# Designing a minibinder for a HicB-like antitoxin domain

The target is a HicB-like antitoxin domain-containing protein from Candidatus Taylorbacteria.

Target sequence: MNDKILKKYRNLLPARVTVVTRKTKMGFIAEVKEFAYCFTQGRSFGELVEMLNDAIFTYLDIPEKYRGRLGIYLPEKAVSEFNRARTQEAFLELVKKPNISKSIFSRVSLVPA

Starting binder: MKKIEKTKENQKEFKKLMDEYLKEKLKELGFDLKEFEKFGFKEISLDTPGLDFFEIIFDYIVKENGELGYIIISDLQRYVVKKMKKLQ

In silico complex, binder last:
Amino acid sequence: MNDKILKKYRNLLPARVTVVTRKTKMGFIAEVKEFAYCFTQGRSFGELVEMLNDAIFTYLDIPEKYRGRLGIYLPEKAVSEFNRARTQEAFLELVKKPNISKSIFSRVSLVPA
Amino acid sequence: MKKIEKTKENQKEFKKLMDEYLKEKLKELGFDLKEFEKFGFKEISLDTPGLDFFEIIFDYIVKENGELGYIIISDLQRYVVKKMKKLQ
Repeated sequence: MNDKILKKYRNLLPARVTVVTRKTKMGFIAEVKEFAYCFTQGRSFGELVEMLNDAIFTYLDIPEKYRGRLGIYLPEKAVSEFNRARTQEAFLELVKKPNISKSIFSRVSLVPA
Repeated sequence: MKKIEKTKENQKEFKKLMDEYLKEKLKELGFDLKEFEKFGFKEISLDTPGLDFFEIIFDYIVKENGELGYIIISDLQRYVVKKMKKLQ
């Protein structure tokens, strides 16, 4: 039963989303192009990523209890560098841009097995 | 599942909901609504309506309210998403 429900929600989640991000004076704002009116904000890029995932799961009406098993959306270009670097500082350096416009976020599992 | 479409009608409703929510919240907190009227008249595109609206108000709300400003903005985002989905 829970496996069927989890598969249902997993099938709603695209493997990739396109995120338009802008830096503001007070932080970051972002919008998911594939989901109309799916936007968020964060005080740091790390918080923005966290809030972006919350916005996507909220848009798709995914209950909190399943979200931990559905993976996390991360910037696609940062995923391999993040895994190699293994530090927050390396992650922030990889996704830092002076003029952020559009980037691809890929959904990645946080719990391999 | 059916996605919300970016139509002229949905764009008008999005702007209406953003304006109504912010006006009520700013009034409850005692802010000058004349300053907020500037945000309500800005043009927003069909491409990135959330970004266009946020770019105008995000710094203002956070600057004037600090941590409470982030809560207001987060609540606004969730409120608008839920309302827009009900209209579909």

All structures and binding outcomes here were predicted by computation, and none was measured.

## 1. I73P and R78F

In the binder's fifth helix, I73 rested against target Q41 and R78 formed a salt bridge with target D54. Together, I73P and R78F were predicted to diminish binding sharply, leaving no reliable model of the complex. Proline may have disrupted the helix, and phenylalanine could not replace the charge pair.

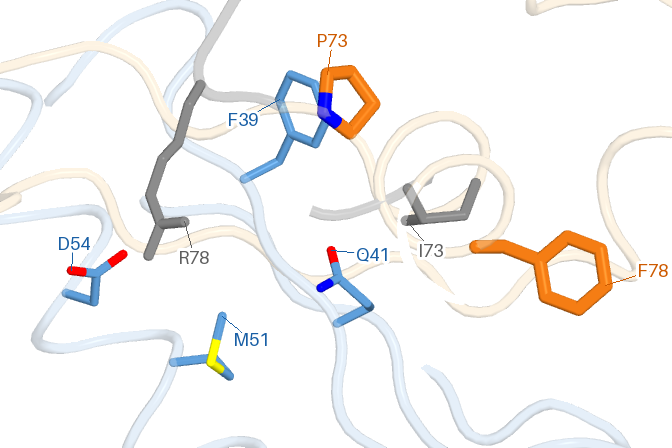
I73P and R78F overlaid on the starting pose near target F39, Q41, M51 and D54, with old side chains gray, new ones orange and target residues blue. Here and below, any dashes link polar atoms that lie close in one sampled model; the text follows the consensus of the predictions, so the two can differ.

## 2. T48Y, L51N and Y70W

Binder loop residue T48 touched target V20, and Y70 lay against target Q41 and R43. L51, in the fourth helix, covered target strand residues V20, R22, I29, A30 and E31. This candidate was predicted to diminish binding, and its placement was uncertain. Polar asparagine perhaps suited leucine's site poorly, though either new aromatic could also have interfered.

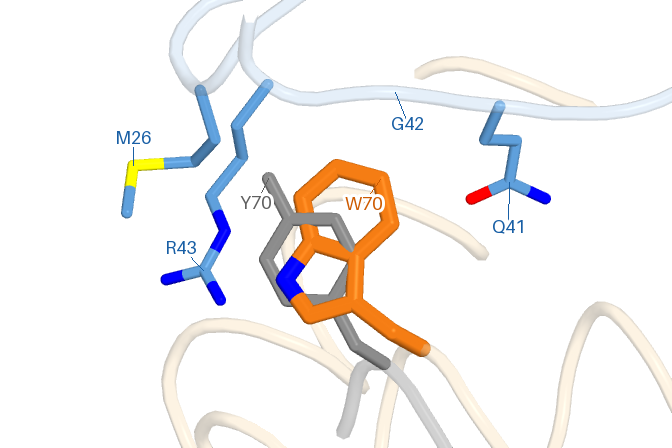
Y70W beside target M26, Q41, G42 and R43.

## 3. F14L

F14, in the binder's first helix, sat against target Y37 and F39. Shrinking it to leucine was predicted to diminish binding, and no dependable pose emerged. A flat ring probably fitted this aromatic patch better than a branched chain.

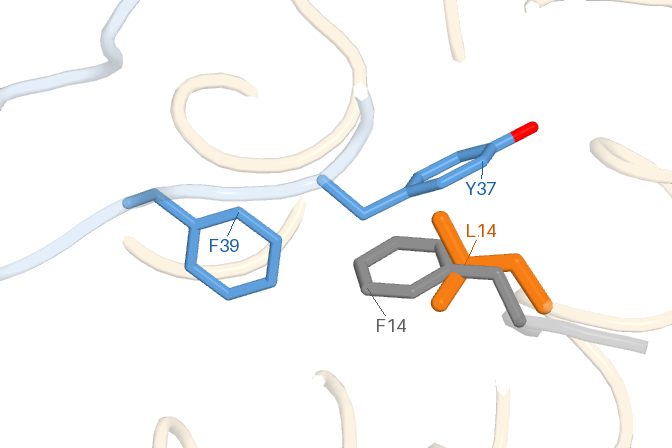
F14L beside target Y37 and F39.

## 4. K3I, E55Y and S74Q

Binder K3 grazed target Y59, E55 paired with target R22, and S74 hydrogen-bonded to target Q41. The three mutations were predicted to diminish binding, with no clear docking arrangement. Losing the negative charge opposite R22 was one plausible cause.

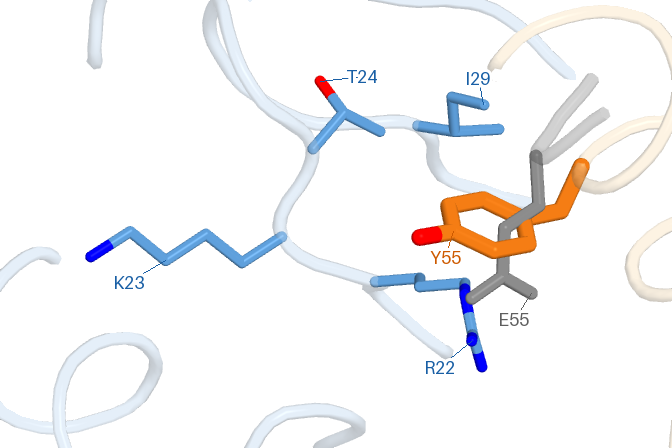
E55Y near target R22, K23, T24 and I29.

## 5. K6R

K6, in the binder's opening loop, leaned on target A36. Arginine here was predicted to boost binding, and this candidate became the working design. R6 kept the A36 contact and added hydrogen bonds to the backbone of target V32 and K33. Its longer reach and extra hydrogen-bond donors likely made this possible.

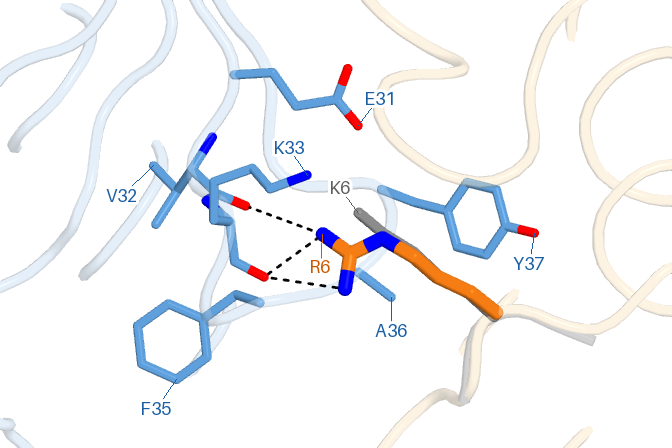
K6R among target E31, V32, K33, F35, A36 and Y37.

## 6. D59L

From the fourth helix, binder D59 hydrogen-bonded to a target loop, at T24 and the backbone of K25 and M26. A steep drop in binding was predicted for D59L, which could not be placed reliably. Leucine's side chain cannot accept hydrogen bonds, so an anchor was probably lost.

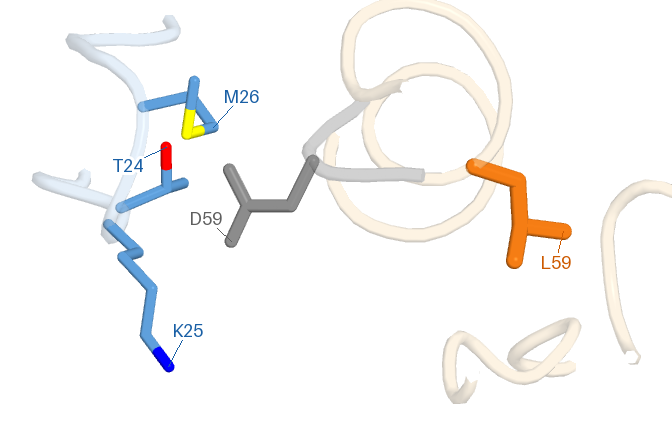
D59L overlaid on the working design's pose at target T24, K25 and M26.

## 7. P49V, L51Y and K85M

Binder P49 touched target Y37, and L51 lay on the target's strands. K85, in the fifth helix, bonded to the backbone of target Y59 and paired with target D61. This combination was predicted to diminish binding greatly, leaving the pose unresolved. Tyrosine may have crowded the strands, while methionine gave up lysine's charge.

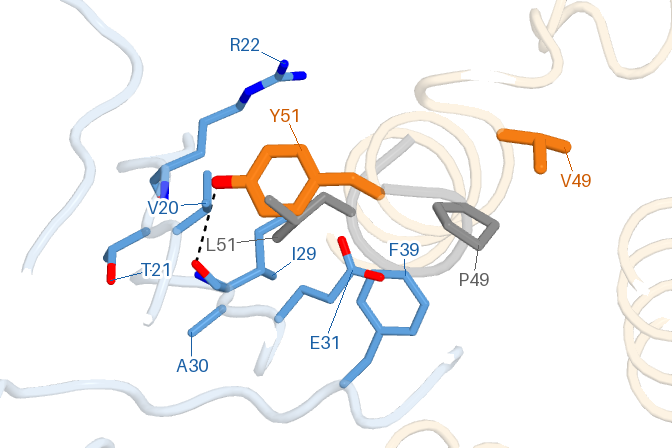
L51Y and P49V near target V20, R22, I29, E31 and F39.

## 8. L51H, E55Y and Q77F

These mutations replaced the binder's L51 on the strands, E55 opposite target R22, and Q77 against target F39. They were predicted to diminish binding severely, and no convincing complex formed. Poorer packing by histidine and the missing salt bridge could both have contributed.

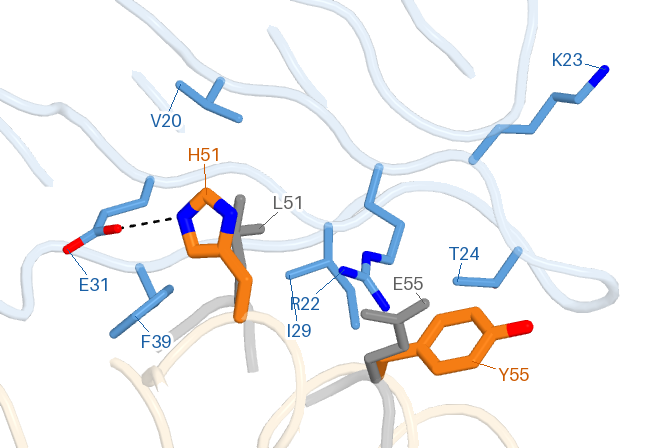
L51H and E55Y near target V20, R22, T24, I29 and E31.

## 9. L51D

Binder L51, whose neighbors included target V20, I29 and E31, was now changed alone. Aspartate was predicted to diminish binding sharply, with no trustworthy pose. It would have put a charge against nonpolar side chains and near the negative E31, suggesting that the site favored a hydrophobic residue.

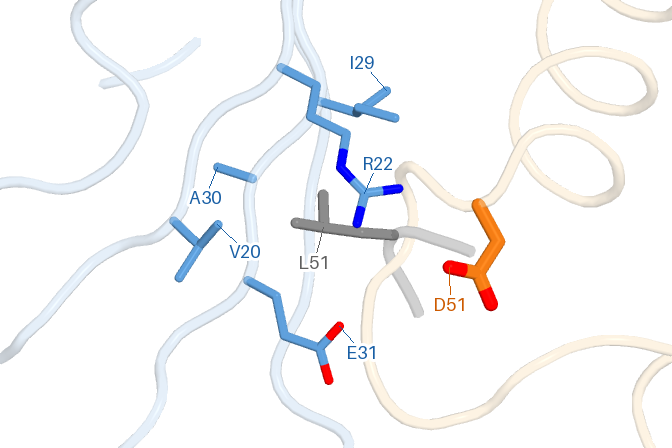
L51D overlaid on the working design's pose at target V20, R22, I29, A30 and E31.

## 10. D47G

Binder loop residue D47 only brushed target E31 and K33. Glycine was predicted to diminish binding. G47 made no lasting contact, and binder M18, T48 and P49 lost their packing on the target, although K3, R6 and L51 gained contacts. A more flexible loop may have held its neighbors less well.

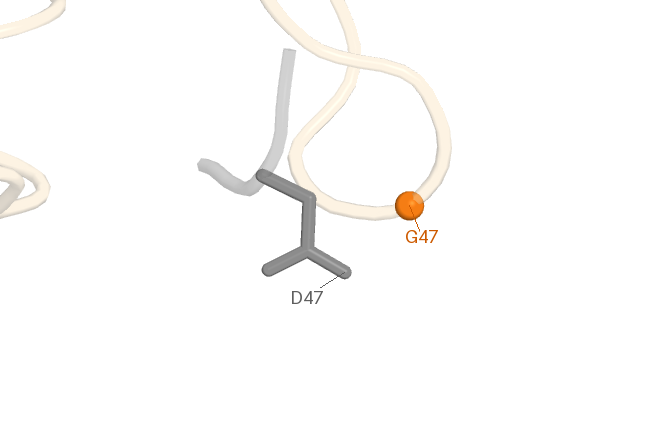
D47G with the old binder overlaid on the new pose and no target residue near enough to draw.

## 11. S74P and K85Q

In the binder's fifth helix, S74 bonded to target Q41, while K85 held target Y59 and D61. The pair of mutations was predicted to diminish binding greatly, and the binder's position became uncertain. As in candidate 1, a helical proline coincided with a lost salt bridge, so either could have been responsible.

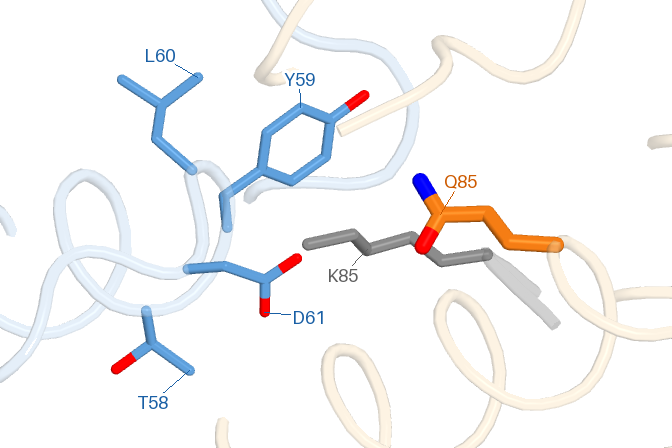
K85Q overlaid on the working design's pose near target T58, Y59, L60 and D61.

## 12. L51W, D59Y and K63W

Large aromatics replaced the binder's L51 on the strands, D59 at the target's T24 loop, and K63, which skimmed target M26. Predicted binding fell steeply, without a credible pose. Removing D59 had already been costly alone, and tryptophan may have overfilled position 51.

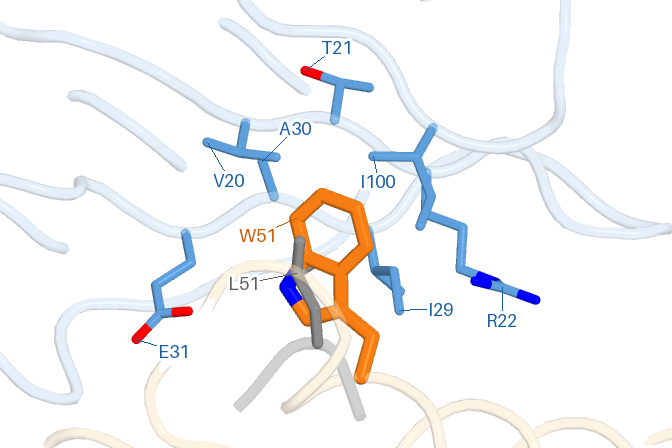
L51W among target V20, R22, I29, A30 and E31.

## 13. S74R and M84L

Binder S74 hydrogen-bonded to target Q41, and M84, farther along the same helix, touched target Y37. These mutations were predicted to boost binding greatly, and both entered the working design.

R74 traded the hydrogen bond for packing against target helix residue M51, while L84 stayed on Y37. Elsewhere, contacts shifted, with binder R6 gaining a salt bridge to target E31. Reaching M51 may have helped, but neither mutation was tried alone.

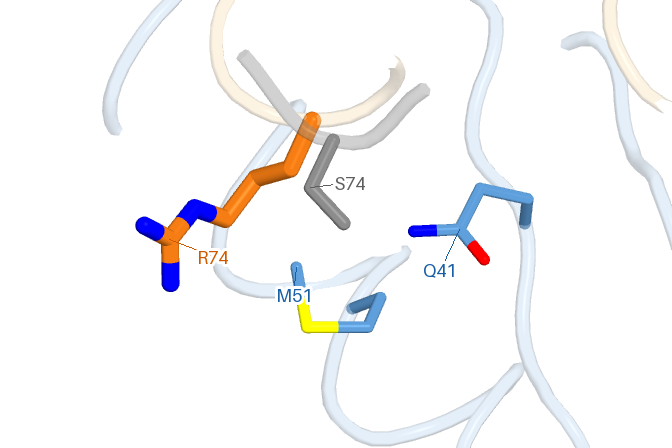
S74R near target Q41 and M51.

## 14. Q11N, G50P and Y70F

Binder Q11 made a backbone hydrogen bond to target Y37, and G50 scarcely reached target F39. Y70 lay against target Q41 and R43 and bonded to Q41 and the M26 backbone. This candidate was predicted to boost binding and became the working design.

N11 added hydrogen bonding to target Y37, and P50 packed against Y37 and F39. F70 lost the M26 bond but rested on target G42 and R43. Proline is often tolerated at the start of a helix, where P50 sat, and may have filled space that glycine left empty. Credit could not be divided among the three.

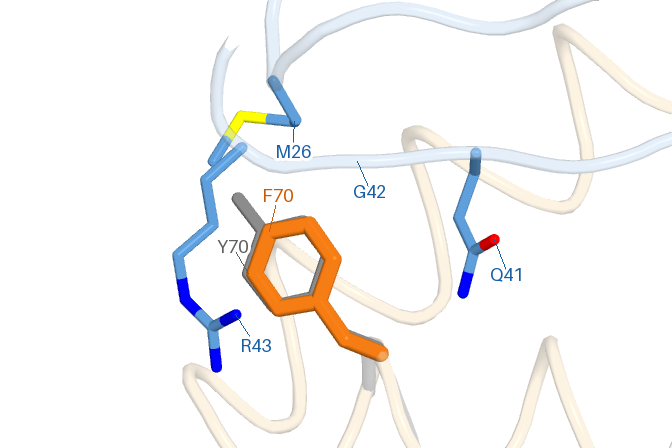
Y70F beside target M26, Q41, G42 and R43.

## 15. E55R, F58L and V62I

Along the binder's fourth helix, E55 paired with target R22, F58 spanned target M26, G27, I29 and Q41, and V62 touched M26. The candidate was predicted to diminish binding sharply.

R55 put a positive charge beside target R22, L58 retained only Q41, and I62 stayed on M26. Binder D59 also lost its bonds to target T24 and M26. Repulsion and reduced packing probably combined.

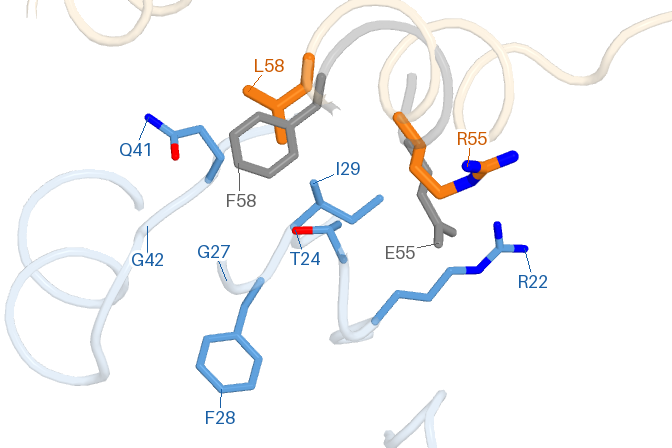
F58L and E55R near target R22, T24, G27, I29 and Q41.

## 16. K63P

Binder K63, also in the fourth helix, rested on target M26. Proline was predicted to diminish binding. P63 still touched M26, so local contacts did not explain the result. Helix strain may have spread to binder F70, which lost its backbone bond to target Q41 and gained packing on target E47 and M51.

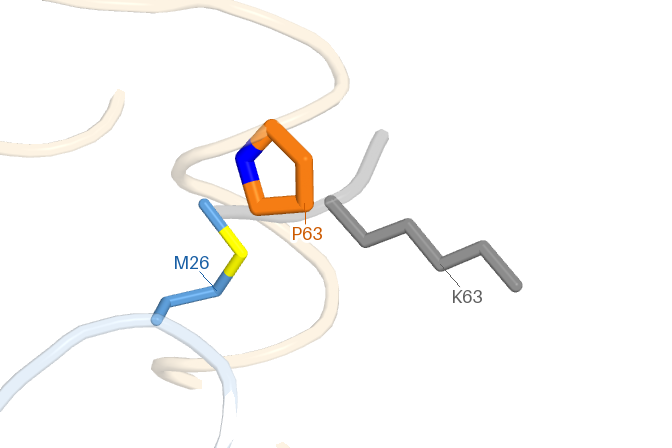
K63P beside target M26.

## 17. D59L

D59L was tried again in the updated working design, where D59 still bonded to target T24, K25 and M26. It was predicted to diminish binding, though less severely than before. L59 merely packed on M26, and binder K63 lost contact with that residue. Nonpolar contact apparently could not replace the hydrogen bonds.

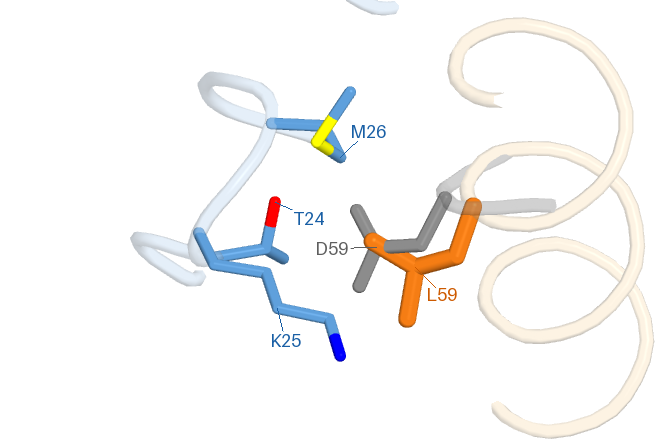
D59L at target T24, K25 and M26.

## 18. R6L, D59N and R74L

Binder R6 paired with target E31, touched A36 and bonded to the K33 backbone, close to that lysine's positive charge. D59 held the target's T24 loop, and R74 lay on target M51. Predicted binding was essentially unchanged, so the working design was kept.

L6 packed on target A36 and Y37, N59 preserved bonds to T24 and M26, and L74 still reached M51. Charge may have been dispensable at these positions, although gains and losses could have canceled.

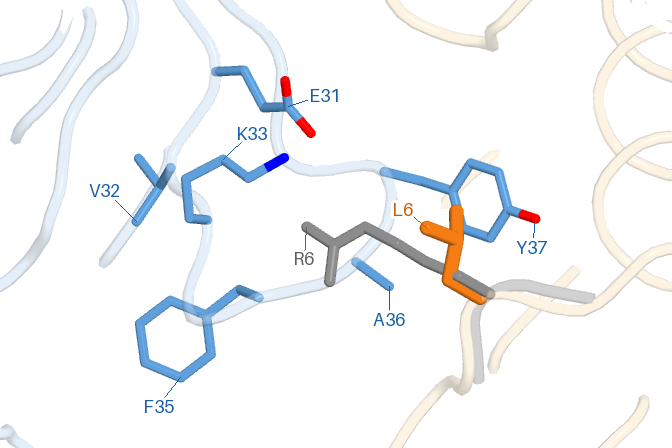
R6L among target E31, V32, K33, F35, A36 and Y37.

## What this target wants from a binder

Candidate 14 was the best overall, carrying K6R, Q11N, G50P, Y70F, S74R and M84L. It had a confidently modelled interface and was predicted to bind far better than the starting binder.

Final binder: MKKIERTKENNKEFKKLMDEYLKEKLKELGFDLKEFEKFGFKEISLDTPPLDFFEIIFDYIVKENGELGFIIIRDLQRYVVKKLKKLQ

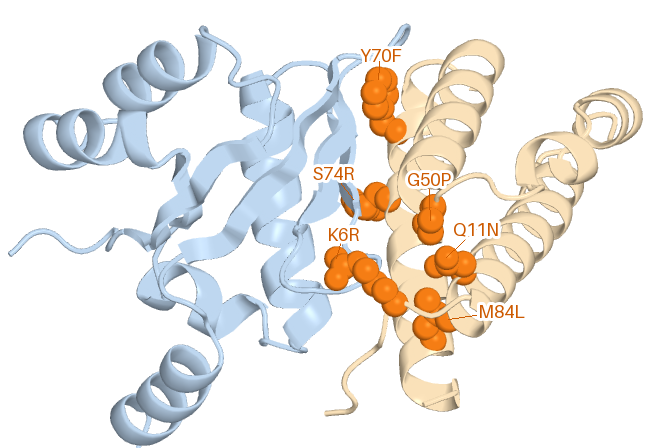
The final complex, with the target pale blue, the binder pale orange and the mutated side chains as orange spheres.

The predictions favored leucine at binder position 51 on the target's strands, an aromatic at 14 against target Y37 and F39, and a hydrogen-bond acceptor at 59 for the T24 loop. Arginine was preferred to lysine at 6, and aspartate to glycine at 47.

Evidence from combined mutations was less direct. It favored proline at 50, phenylalanine at 58 and 70, and a side chain at 74 able to reach target M51. It also supported keeping binder E55, R78 and K85 opposite target R22, D54 and D61, respectively.

The predictions argued against polar or bulky residues at 51, nonpolar ones at 59, positive charge facing target R22, and proline beyond the start of the interface helices.